The target is an S24 family peptidase from Klebsiella aerogenes.

Target sequence: MRDDGQEPVSAPQKQNTSPADVFRVDVLDLTVSAGPGIINNEFIEILRSVEYSEADARQMFNGRKADQIRIINVRGDSMSGTIEPGDLLFVDISVQRFDGDGIYAFLYDETAHVKRLQMMKDKLIVISDNKTYVPWEPIEKDEMNRVFVFGKVIGSMPQTYRKHG

Starting antibody Fv, numbered sequentially along each chain: VH: EVQLQESGPGLVKPSETLSLTCTVSGFSLILSIVSWVRQPPGKGLEWLGVMNLFGYKNYNSVFKSRLTISKDNSKNQVSLKLSSVTAADTAVYYCARHNLSGQPIAYWGQGTLVTVSS VL: DIVLTQSPDSLAVSLGERATINCRASESLSYLDFELLHWFQQKPGQPPKLLIYRADERASGIPDRFSGSGSRTDFTLTISSLQAEDVAVYYCHQNFSNVQTFGGGTKVEIK

Structure prediction before any mutation:
Amino acid sequence: MRDDGQEPVSAPQKQNTSPADVFRVDVLDLTVSAGPGIINNEFIEILRSVEYSEADARQMFNGRKADQIRIINVRGDSMSGTIEPGDLLFVDISVQRFDGDGIYAFLYDETAHVKRLQMMKDKLIVISDNKTYVPWEPIEKDEMNRVFVFGKVIGSMPQTYRKHG
Amino acid sequence: EVQLQESGPGLVKPSETLSLTCTVSGFSLILSIVSWVRQPPGKGLEWLGVMNLFGYKNYNSVFKSRLTISKDNSKNQVSLKLSSVTAADTAVYYCARHNLSGQPIAYWGQGTLVTVSS
Amino acid sequence: DIVLTQSPDSLAVSLGERATINCRASESLSYLDFELLHWFQQKPGQPPKLLIYRADERASGIPDRFSGSGSRTDFTLTISSLQAEDVAVYYCHQNFSNVQTFGGGTKVEIK
């Protein structure tokens, strides 16, 4: 088994203890406005960064570059059963259009959403995985300009903290 | 009342870095797609790059090695840096924003002329 | 990168007559049912102004003498009855690719 970034029995010339094994991902504070939309919520683009080893990043991000990925917090429960409130959401922000069925972060009428999108013939179907939510009316072909995809969800991570002190 | 305004030095010496700022108002920069476009005197439009939603960037392949686009949400500013300039970089520089209704580069600044001269 | 080739480079049309500008893309610009090809007008000393987006949609405030058509790789901007204020350079633009491009421009003049 042989990796250019990691290995047990490697040629000495390629082995280096540099910080090049660090993969830095920015965290955004994405807040969904529930109000009448007088002013969109202020989004803080970068709150902090999280570093992953190159090995973990390969596992988690399937060869994507760090600048393609952002972490957002999930604040609503409309995707419960798949993504729970408080989960970290890993989003490939280089995906700026619908590119096949999946979970997307997008703007609709200037409000940010995380939902499952499906294309069915000429209609975009918007699905909340929490079944207590009513499905959206399908977005017709001539109304798809109201949907601005800003990323595709590639993974999520539960965040559970238990105090033992 | 979406407004964009470019600003910068106007004159830059060869081999130095051209630095421009686009100051925006009437919209949230976080939820914005902002492009930089230039036009050399007497020539056509050249797309330089875009700051996409939440900060993802794409650059024109010809300029990619010299070009940096950044933003500062607290100042409502998008910045352009172009390193190692030559006389060929003399142009009017525009910033422009997508309309969130799906109209690309619908709002343009006035443009600012940058002359590269020794 | 996607190359947009406009033709002609310049066009002289009598007042009130039809002007036709072509744009050919080096690859298809179709995304789902949308054509990601756009048209801009630029008058001297002014920034470009969006005329037509997604091949055939008029931007707000654009007179209905401006229309767009085409699909995939071949696109047309038509001015059905040229007015004096339509003297300008016209550019096609694509945002289908992450690397966006403009056509070389077509200068429209009164004959």
């Amino acid at each position: 088994m042989r990796d250019d970034g990691q290995e047990p029995v490697s040629a000495p010339q390629k082995q280096n203890t540099s910080p090049a094994d660090v993969f830095r991902v920015d965290v955004l504070d994405l807040t969904v406005s529930a109000g009448p939309g007088i002013i969109n919520n202020e989004f803080i683009e970068i709150l902090r960064s999280v570093e992953y080893s190159e090995a973990d990043a390969r596992q988690m991000f399937n060869g994507r570059k760090a600048d393609q990925i952002r972490i957002i917090n999930v604040r609503g429960d409309s995707m419960s059963g798949t993504i729970e409130p408080g989960d970290l959401l890993f989003v490939d922000i280089s995906v700026q259009r619908f590119d096949g069925d999946g979970i997307y972060a997008f703007l609709y009428d200037e409000t940010a959403h995380v939902k499952r999108l499906q294309m069915m013939k000429d209609k975009l179907i918007v699905i909340s995985d929490n079944k207590t939510y009513v499905p959206w009316e399908p977005i017709e072909k001539d109304e798809m300009n109201r949907v601005f995809v800003f990323g595709k969800v590639i993974g999520s991570m539960p965040q559970t903290y238990r105090k033992h002190g | 009342e979406v407004q964009l305004q470019e600003s910068g030095p106007g004159l830059v010496k060869p081999s130095e870095t051209l630095s421009l700022t686009c100051t925006v108002s009437g919209f949230s920069l976080i939820l914005s797609i902002v492009s930089w476009v230039r036009q050399p005197p007497g020539k056509g439009l050249e797309w330089l790059g875009v700051m996409n939603l939440f900060g993802y960037k794409n650059y024109n392949s010809v300029f990619k090695s010299r070009l940096t686009i950044s933003k500062d949400n607290s100042k409502n500013q998008v910045s352009l840096k172009l390193s190692s300039v030559t006389a060929a970089d003399t142009a009017v520089y525009y910033c422009a924003r997508h309309n969130l209704s799906g109209q690309p580069i619908a709002y343009w600044g006035q443009g600012t002329l940058v002359t590269v001269s020794s | 990168d996607i190359v947009l080739t406009q033709s002609p480079d310049s066009l002289a049309v009598s007042l009130g007559e039809r002007a036709t500008i072509n744009c050919r893309a080096s690859e298809s610009l179709s995304y789902l049912d949308f054509e990601l090809l756009h048209w801009f007008q630029q008058k001297p000393g002014q920034p470009p102004k969006l005329l037509i987006y997604r091949a055939d949609e008029r931007a707000s405030g654009i007179p209905d003498r401006f229309s767009g058509s085409g699909s995939r790789t071949d696109f047309t901007l038509t001015i059905s009855s040229l007015q004096a204020e339509d003297v300008a350079v016209y550019y096609c633009h694509q945002n289908f690719s992450n690397v966006q491009t403009f056509g070389g421009g077509t200068k429209v003049e009164i004959k």

All structures and binding effects described here are computed predictions rather than experimental measurements.

Q: Round 1 combines heavy-chain Phe54→Thr and Asn99→Tyr with light-chain Tyr31→Gln and Asn98→Glu. On the target, Phe54 rests against Leu28, Leu30 and Phe150, Tyr31 engages Arg97 and Phe98, and the asparagines graze Phe148 and Gln96 respectively. What follows?

A: The variant is predicted to bind far more weakly and has no reliable pose. Losing two interface rings may be responsible. The starting design remains the running best.

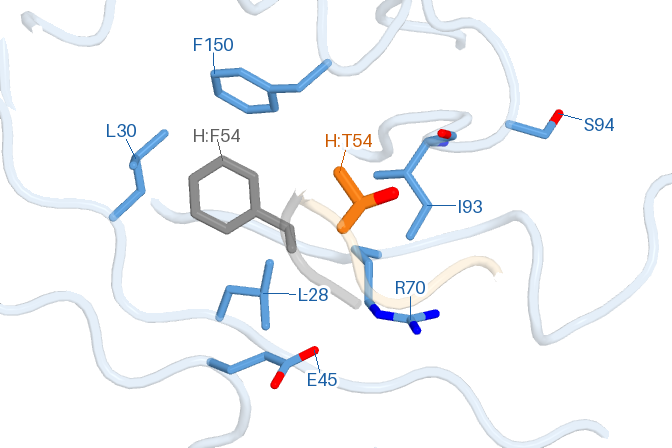
Heavy-chain Phe54→Thr overlaid on the earlier pose, with the old side chain gray, the new one orange and target residues, including Leu28, Leu30 and Phe150, blue. Each close-up shows one of several predicted models, with close polar atoms joined by dashes; a bond that most other predictions lack is treated as absent in the text.

Q: Round 2 tries heavy-chain Gly55→Thr and Tyr56→Ser. Gly55 brushes target Arg70, while Tyr56 covers target Asp67, Gln68, Ile93 and Ser94. How does affinity respond?

A: Predicted affinity is about unchanged, so neither is kept. Thr55 hydrogen-bonds to Arg70, perhaps offsetting the lost packing, as Ser56 reaches only Ile93.

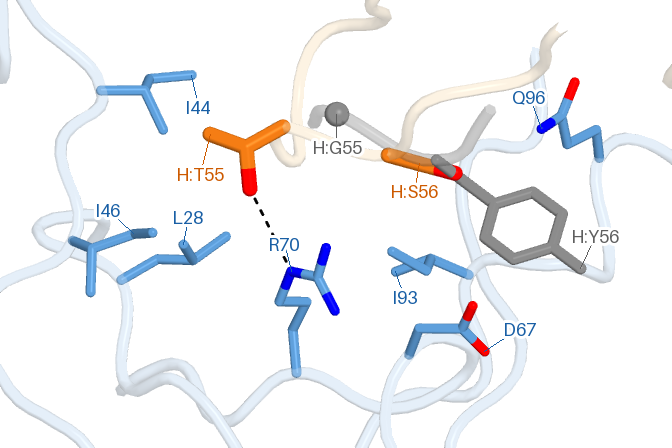
Heavy-chain Tyr56→Ser and Gly55→Thr with target Asp67, Arg70 and Ile93.

Q: Light-chain Glu57, in CDR-L2, has no lasting target contact. What does Glu57→Lys do in round 3?

A: It is expected to reduce affinity and is dropped. The pose becomes uncertain, and the contacts do not explain why.

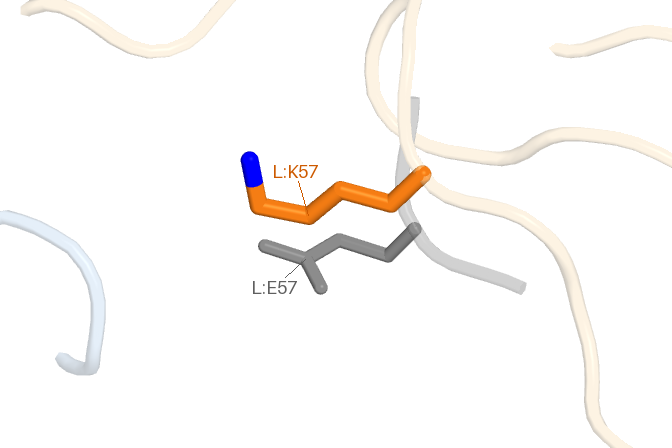
Light-chain Glu57→Lys, with no target residue close enough to draw.

Q: Round 4 makes light-chain Ser97→Gln, where the serine skims target Arg97. What is the effect?

A: Predicted binding holds level, and the serine stays. Glutamine also only skims Arg97, suggesting a peripheral position.

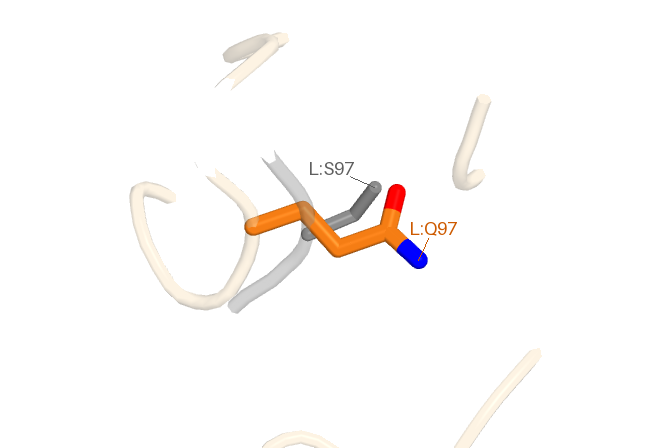
Light-chain Ser97→Gln, with no target residue within drawing range.

Q: Light-chain Tyr31, in CDR-L1, lies against target Arg97 and hydrogen-bonds to the backbone of target Phe98. How does Tyr31→Met fare in round 5?

A: It is expected to reduce affinity sharply and is discarded. No dependable pose emerges, possibly because methionine offers neither a ring nor a strong polar partner for this arginine-bearing loop.

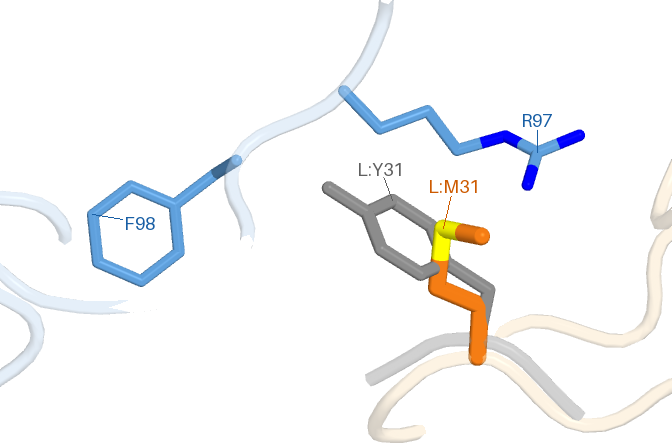
Light-chain Tyr31→Met overlaid on the earlier pose, with target Arg97 and Phe98.

Q: Round 6 tests heavy-chain Phe54→Tyr, in CDR-H2, where the ring meets target Leu28, Leu30 and Phe150. What does the hydroxyl change?

A: The variant is predicted to bind more weakly, with an uncertain pose, and is set aside. Burying a hydroxyl among hydrophobic residues probably costs hydrogen bonds to water.

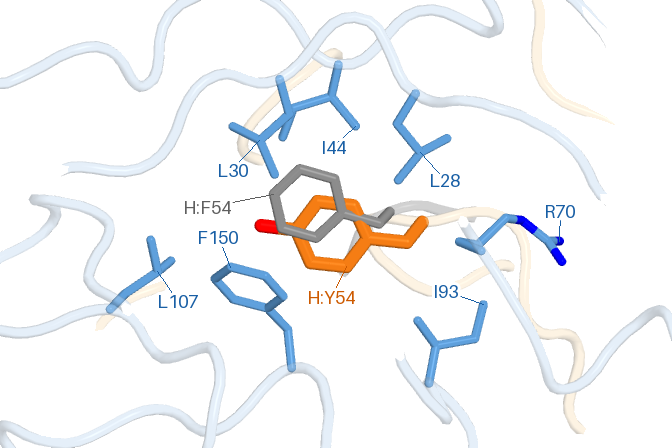
Heavy-chain Phe54→Tyr with target Leu28, Leu30 and Phe150.

Q: Round 7 joins heavy-chain Ile30→Trp, Gly55→Lys and Tyr56→Ser with light-chain Phe34→Arg. On the target, Ile30 touches Ile44, Gly55 brushes Arg70, Tyr56 covers the Asp67 and Ile93 region, and Phe34 meets Met144. What happens?

A: The set is expected to reduce affinity greatly and is dropped. It yields no reliable pose. Crowding, lysine near Arg70 or arginine against a methionine could each contribute.

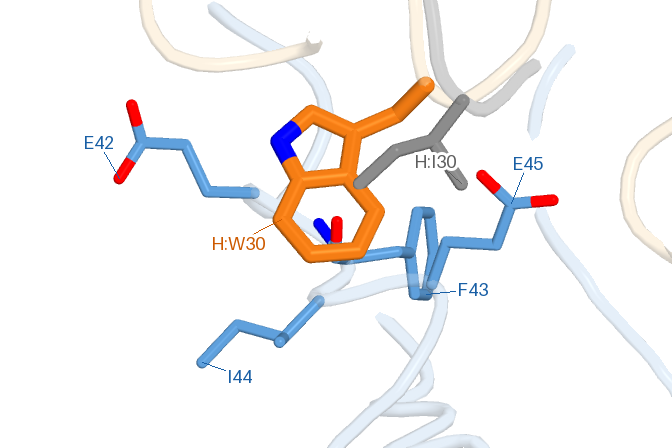
Heavy-chain Ile30→Trp overlaid on the earlier pose, with target Glu42, Phe43 and Ile44.

Q: Round 8 brings heavy-chain Gly102→Phe and light-chain Tyr31→Glu, Phe34→Trp and Leu36→Tyr. On the target, Gly102 grazes Asn145 and Phe148, Tyr31 engages Arg97 and Phe98, Phe34 touches Met144, and Leu36 touches Arg97. What results?

A: Predicted affinity is similar, and the starting design stays. Glu31 forms a salt bridge with Arg97, which may substitute for the tyrosine's contacts. Phe102 meets Asn145, Trp34 spans Lys141 and Met144, and Tyr36 still touches Arg97.

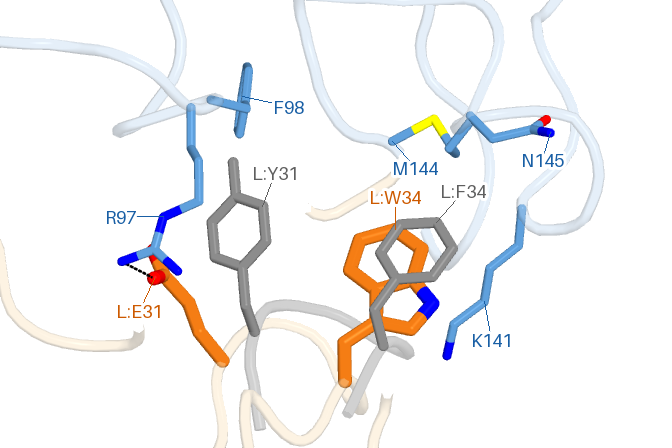
Light-chain Tyr31→Glu and Phe34→Trp with target Arg97, Phe98, Lys141 and Met144.

Q: Round 9 makes heavy-chain Phe54→Lys, replacing the ring beside target Leu28, Leu30 and Phe150. How does it fare?

A: It is predicted to bind much more weakly and is discarded. No pose is trustworthy, plausibly because this nonpolar patch cannot compensate for a buried charge.

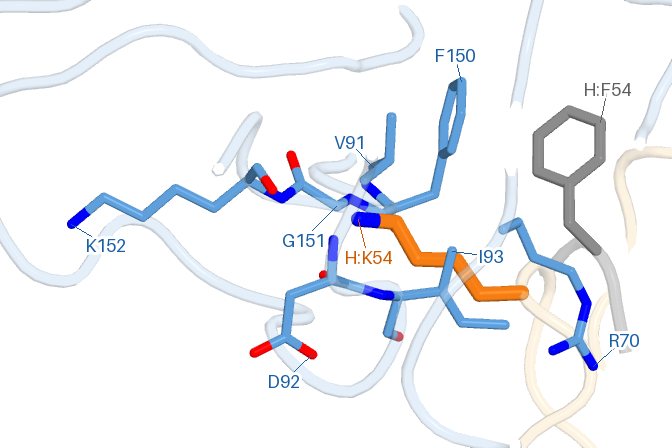
Heavy-chain Phe54→Lys overlaid on the earlier pose, with target Arg70, Ile93 and Phe150.

Q: Light-chain Asp33, in CDR-L1, forms a salt bridge with target Lys141. What does Asp33→Ser do in round 10?

A: It is expected to enhance affinity and becomes the running best. Serine stays against Lys141 and hydrogen-bonds to its backbone. The salt bridge may not have repaid the cost of stripping water from aspartate.

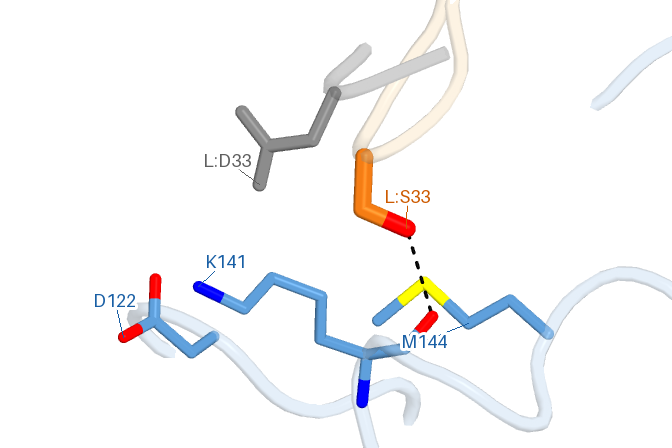
Light-chain Asp33→Ser with target Asp122, Lys141 and Met144.

Q: Round 11 combines heavy-chain Asn52→Thr and Ser101→Pro with light-chain Leu32→Thr and Leu36→Trp. On the target, Asn52 touches Gln96, Ser101's backbone hydrogen-bonds to Asn145, Leu32 contacts Phe98, Met119 and Met144, and Leu36 grazes Arg97. What follows?

A: The variant is predicted to bind more weakly and is not kept. The pose moves, Pro101 meets Leu107 and Phe148, and Trp36 meets Asn145. Thr52 only grazes Gln96 and Thr32 retains just Met144, so lost packing may contribute, as may the missing backbone bond.

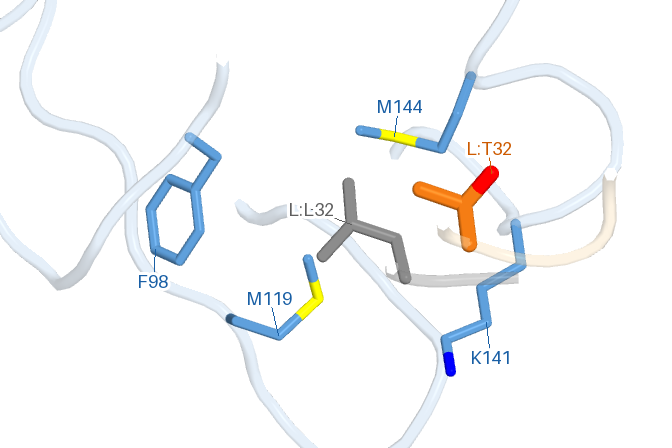
Light-chain Leu32→Thr with target Phe98, Met119 and Met144.

Q: Round 12 tries heavy-chain Ile30→Ser, Asn52→Tyr and Leu100→Phe with light-chain Phe96→Asn. The original residues contact target Ile44, Gln96, Phe148 and Arg97 respectively, the last through a backbone hydrogen bond. What happens?

A: Together they are expected to enhance affinity, and all join the running best. Ser30 touches Phe43 and Ile44, Tyr52 rests on Gln96, Phe100 spans Leu107 and Phe148, and Asn96 adds a side-chain hydrogen bond to Arg97. Broader packing and polar pairing probably help, though no mutation can be credited alone.

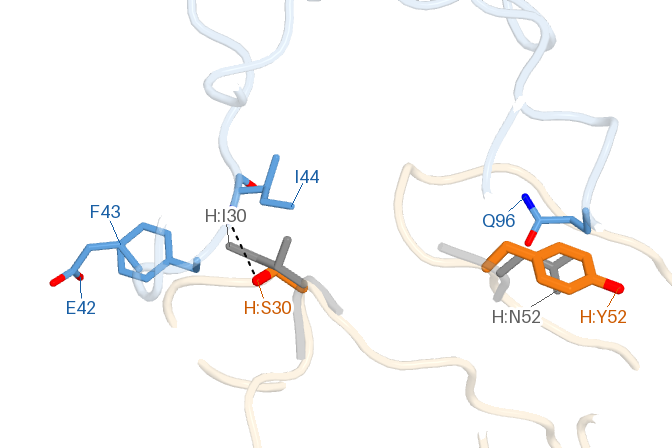
Heavy-chain Ile30→Ser and Asn52→Tyr with target Phe43, Ile44 and Gln96.

Q: Round 13 pairs heavy-chain Ile33→Pro and Tyr52→Phe, at residues touching target Phe148 and Gln96 respectively. What is the effect?

A: Predicted affinity is essentially unchanged, so the running best stands. In a shifted pose, Pro33 leaves Phe148 while Phe52 keeps Gln96, suggesting that the tyrosine hydroxyl is dispensable.

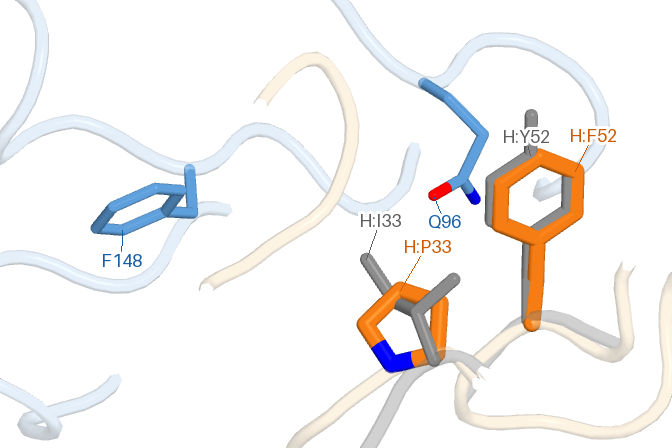
Heavy-chain Tyr52→Phe and Ile33→Pro with target Gln96 and Phe148.

Q: Round 14 makes heavy-chain Ile33→Pro and Phe100→Ile with light-chain Ser33→Asn and Leu36→Phe. On the target, Ile33 touches Phe148, Phe100 spans Leu107 and Phe148, Ser33 touches Lys141, and Leu36 grazes Arg97. What results?

A: The combination is expected to reduce affinity and is dropped. The pose shifts, with Pro33 on Phe148 and Phe36 on Arg97. Ile100 and Asn33 only brush the target, so looser packing is a plausible cause.

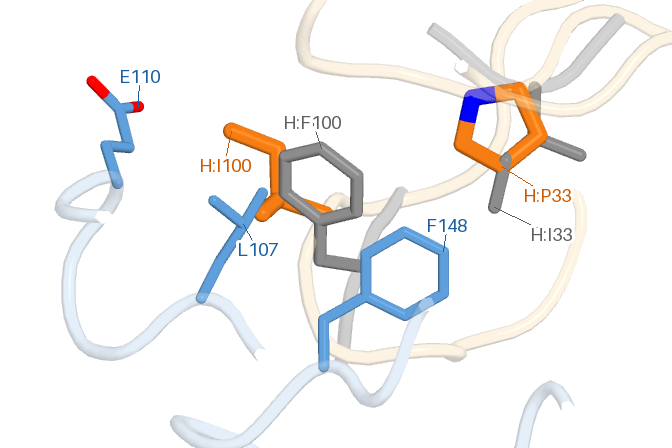
Heavy-chain Phe100→Ile and Ile33→Pro with target Leu107, Glu110 and Phe148.

Q: Round 15 tests heavy-chain Tyr52→Asp and Tyr56→Val. Tyr52 lies on target Gln96, and Tyr56 on target Gln68, Ile93 and Ser94. How does binding respond?

A: The variant is predicted to bind far more weakly, lacks a reliable pose and is discarded. Serine was tolerated at 56 alongside Thr55, so the new charge at 52, or losing both rings together, may be the cause.

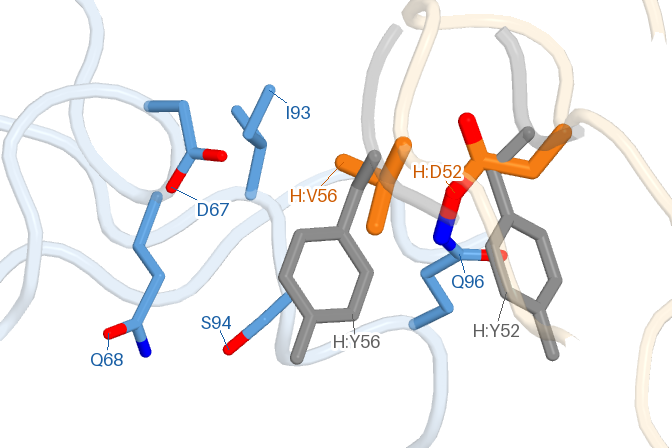
Heavy-chain Tyr56→Val and Tyr52→Asp with target Gln68, Ile93, Ser94 and Gln96.

Q: Round 16 pairs heavy-chain Phe54→Leu with light-chain Ser33→Phe. On the target, Phe54 now contacts Leu28, Leu30, Ile44, Ile93 and Phe150, with a backbone hydrogen bond to Arg70, while Ser33 touches Lys141. What follows?

A: The pair is predicted to bind more tightly and enters the running best. Leu54 preserves those contacts, and Phe33 spreads across Met119, Asp122, Lys141 and Met144. That extra packing may explain the gain, although neither mutation is tested alone.

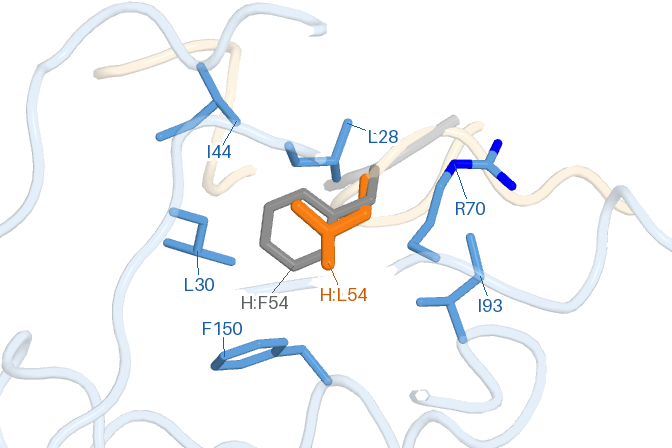
Heavy-chain Phe54→Leu with target Leu28, Leu30, Ile44, Arg70, Ile93 and Phe150.

Q: Heavy-chain Lys57, in CDR-H2, makes no lasting target contact. What does Lys57→Ala do in round 17?

A: Predicted affinity stays about the same, and the lysine remains. Alanine also stays clear of the target, which probably explains the result.

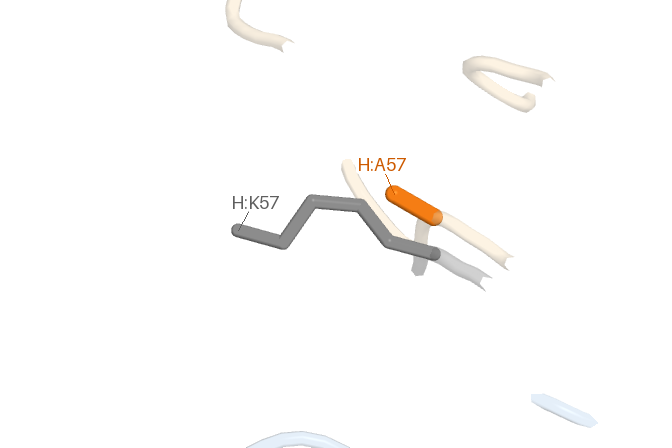
Heavy-chain Lys57→Ala, with no target residue near enough to show.

The overall best is the round 16 design, predicted to bind far more tightly than the start, with a confidently modelled interface. It carries heavy-chain Ile30→Ser, Asn52→Tyr, Phe54→Leu and Leu100→Phe, plus light-chain Asp33→Phe and Phe96→Asn.

Final sequence: VH: EVQLQESGPGLVKPSETLSLTCTVSGFSLSLSIVSWVRQPPGKGLEWLGVMYLLGYKNYNSVFKSRLTISKDNSKNQVSLKLSSVTAADTAVYYCARHNFSGQPIAYWGQGTLVTVSS VL: DIVLTQSPDSLAVSLGERATINCRASESLSYLFFELLHWFQQKPGQPPKLLIYRADERASGIPDRFSGSGSRTDFTLTISSLQAEDVAVYYCHQNNSNVQTFGGGTKVEIK

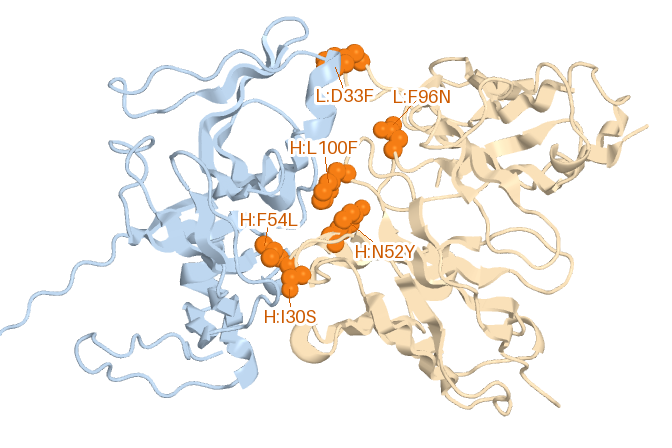
The final complex, with the target pale blue, the binder pale orange and side chains that differ from the start as orange spheres.

The predictions favor nonpolar cover for the target's hydrophobic strands: leucine or phenylalanine at heavy-chain 54 against Leu28, Leu30 and Phe150, with heavy-chain Leu53 and Phe100 over the Leu107 and Phe148 surface. Around target Met119, Lys141 and Met144, they favor light-chain Leu32, Phe33 and Phe34, with even serine preferred to aspartate at 33.

On the target's polar loop, they favor a ring at heavy-chain 52 against Gln96, and partners for Arg97 such as light-chain Tyr31 and Asn96. They disfavor tyrosine or lysine at heavy-chain 54, methionine at light-chain 31, lysine at light-chain 57, and replacing heavy-chain Tyr52 and Tyr56 together with aspartate and valine.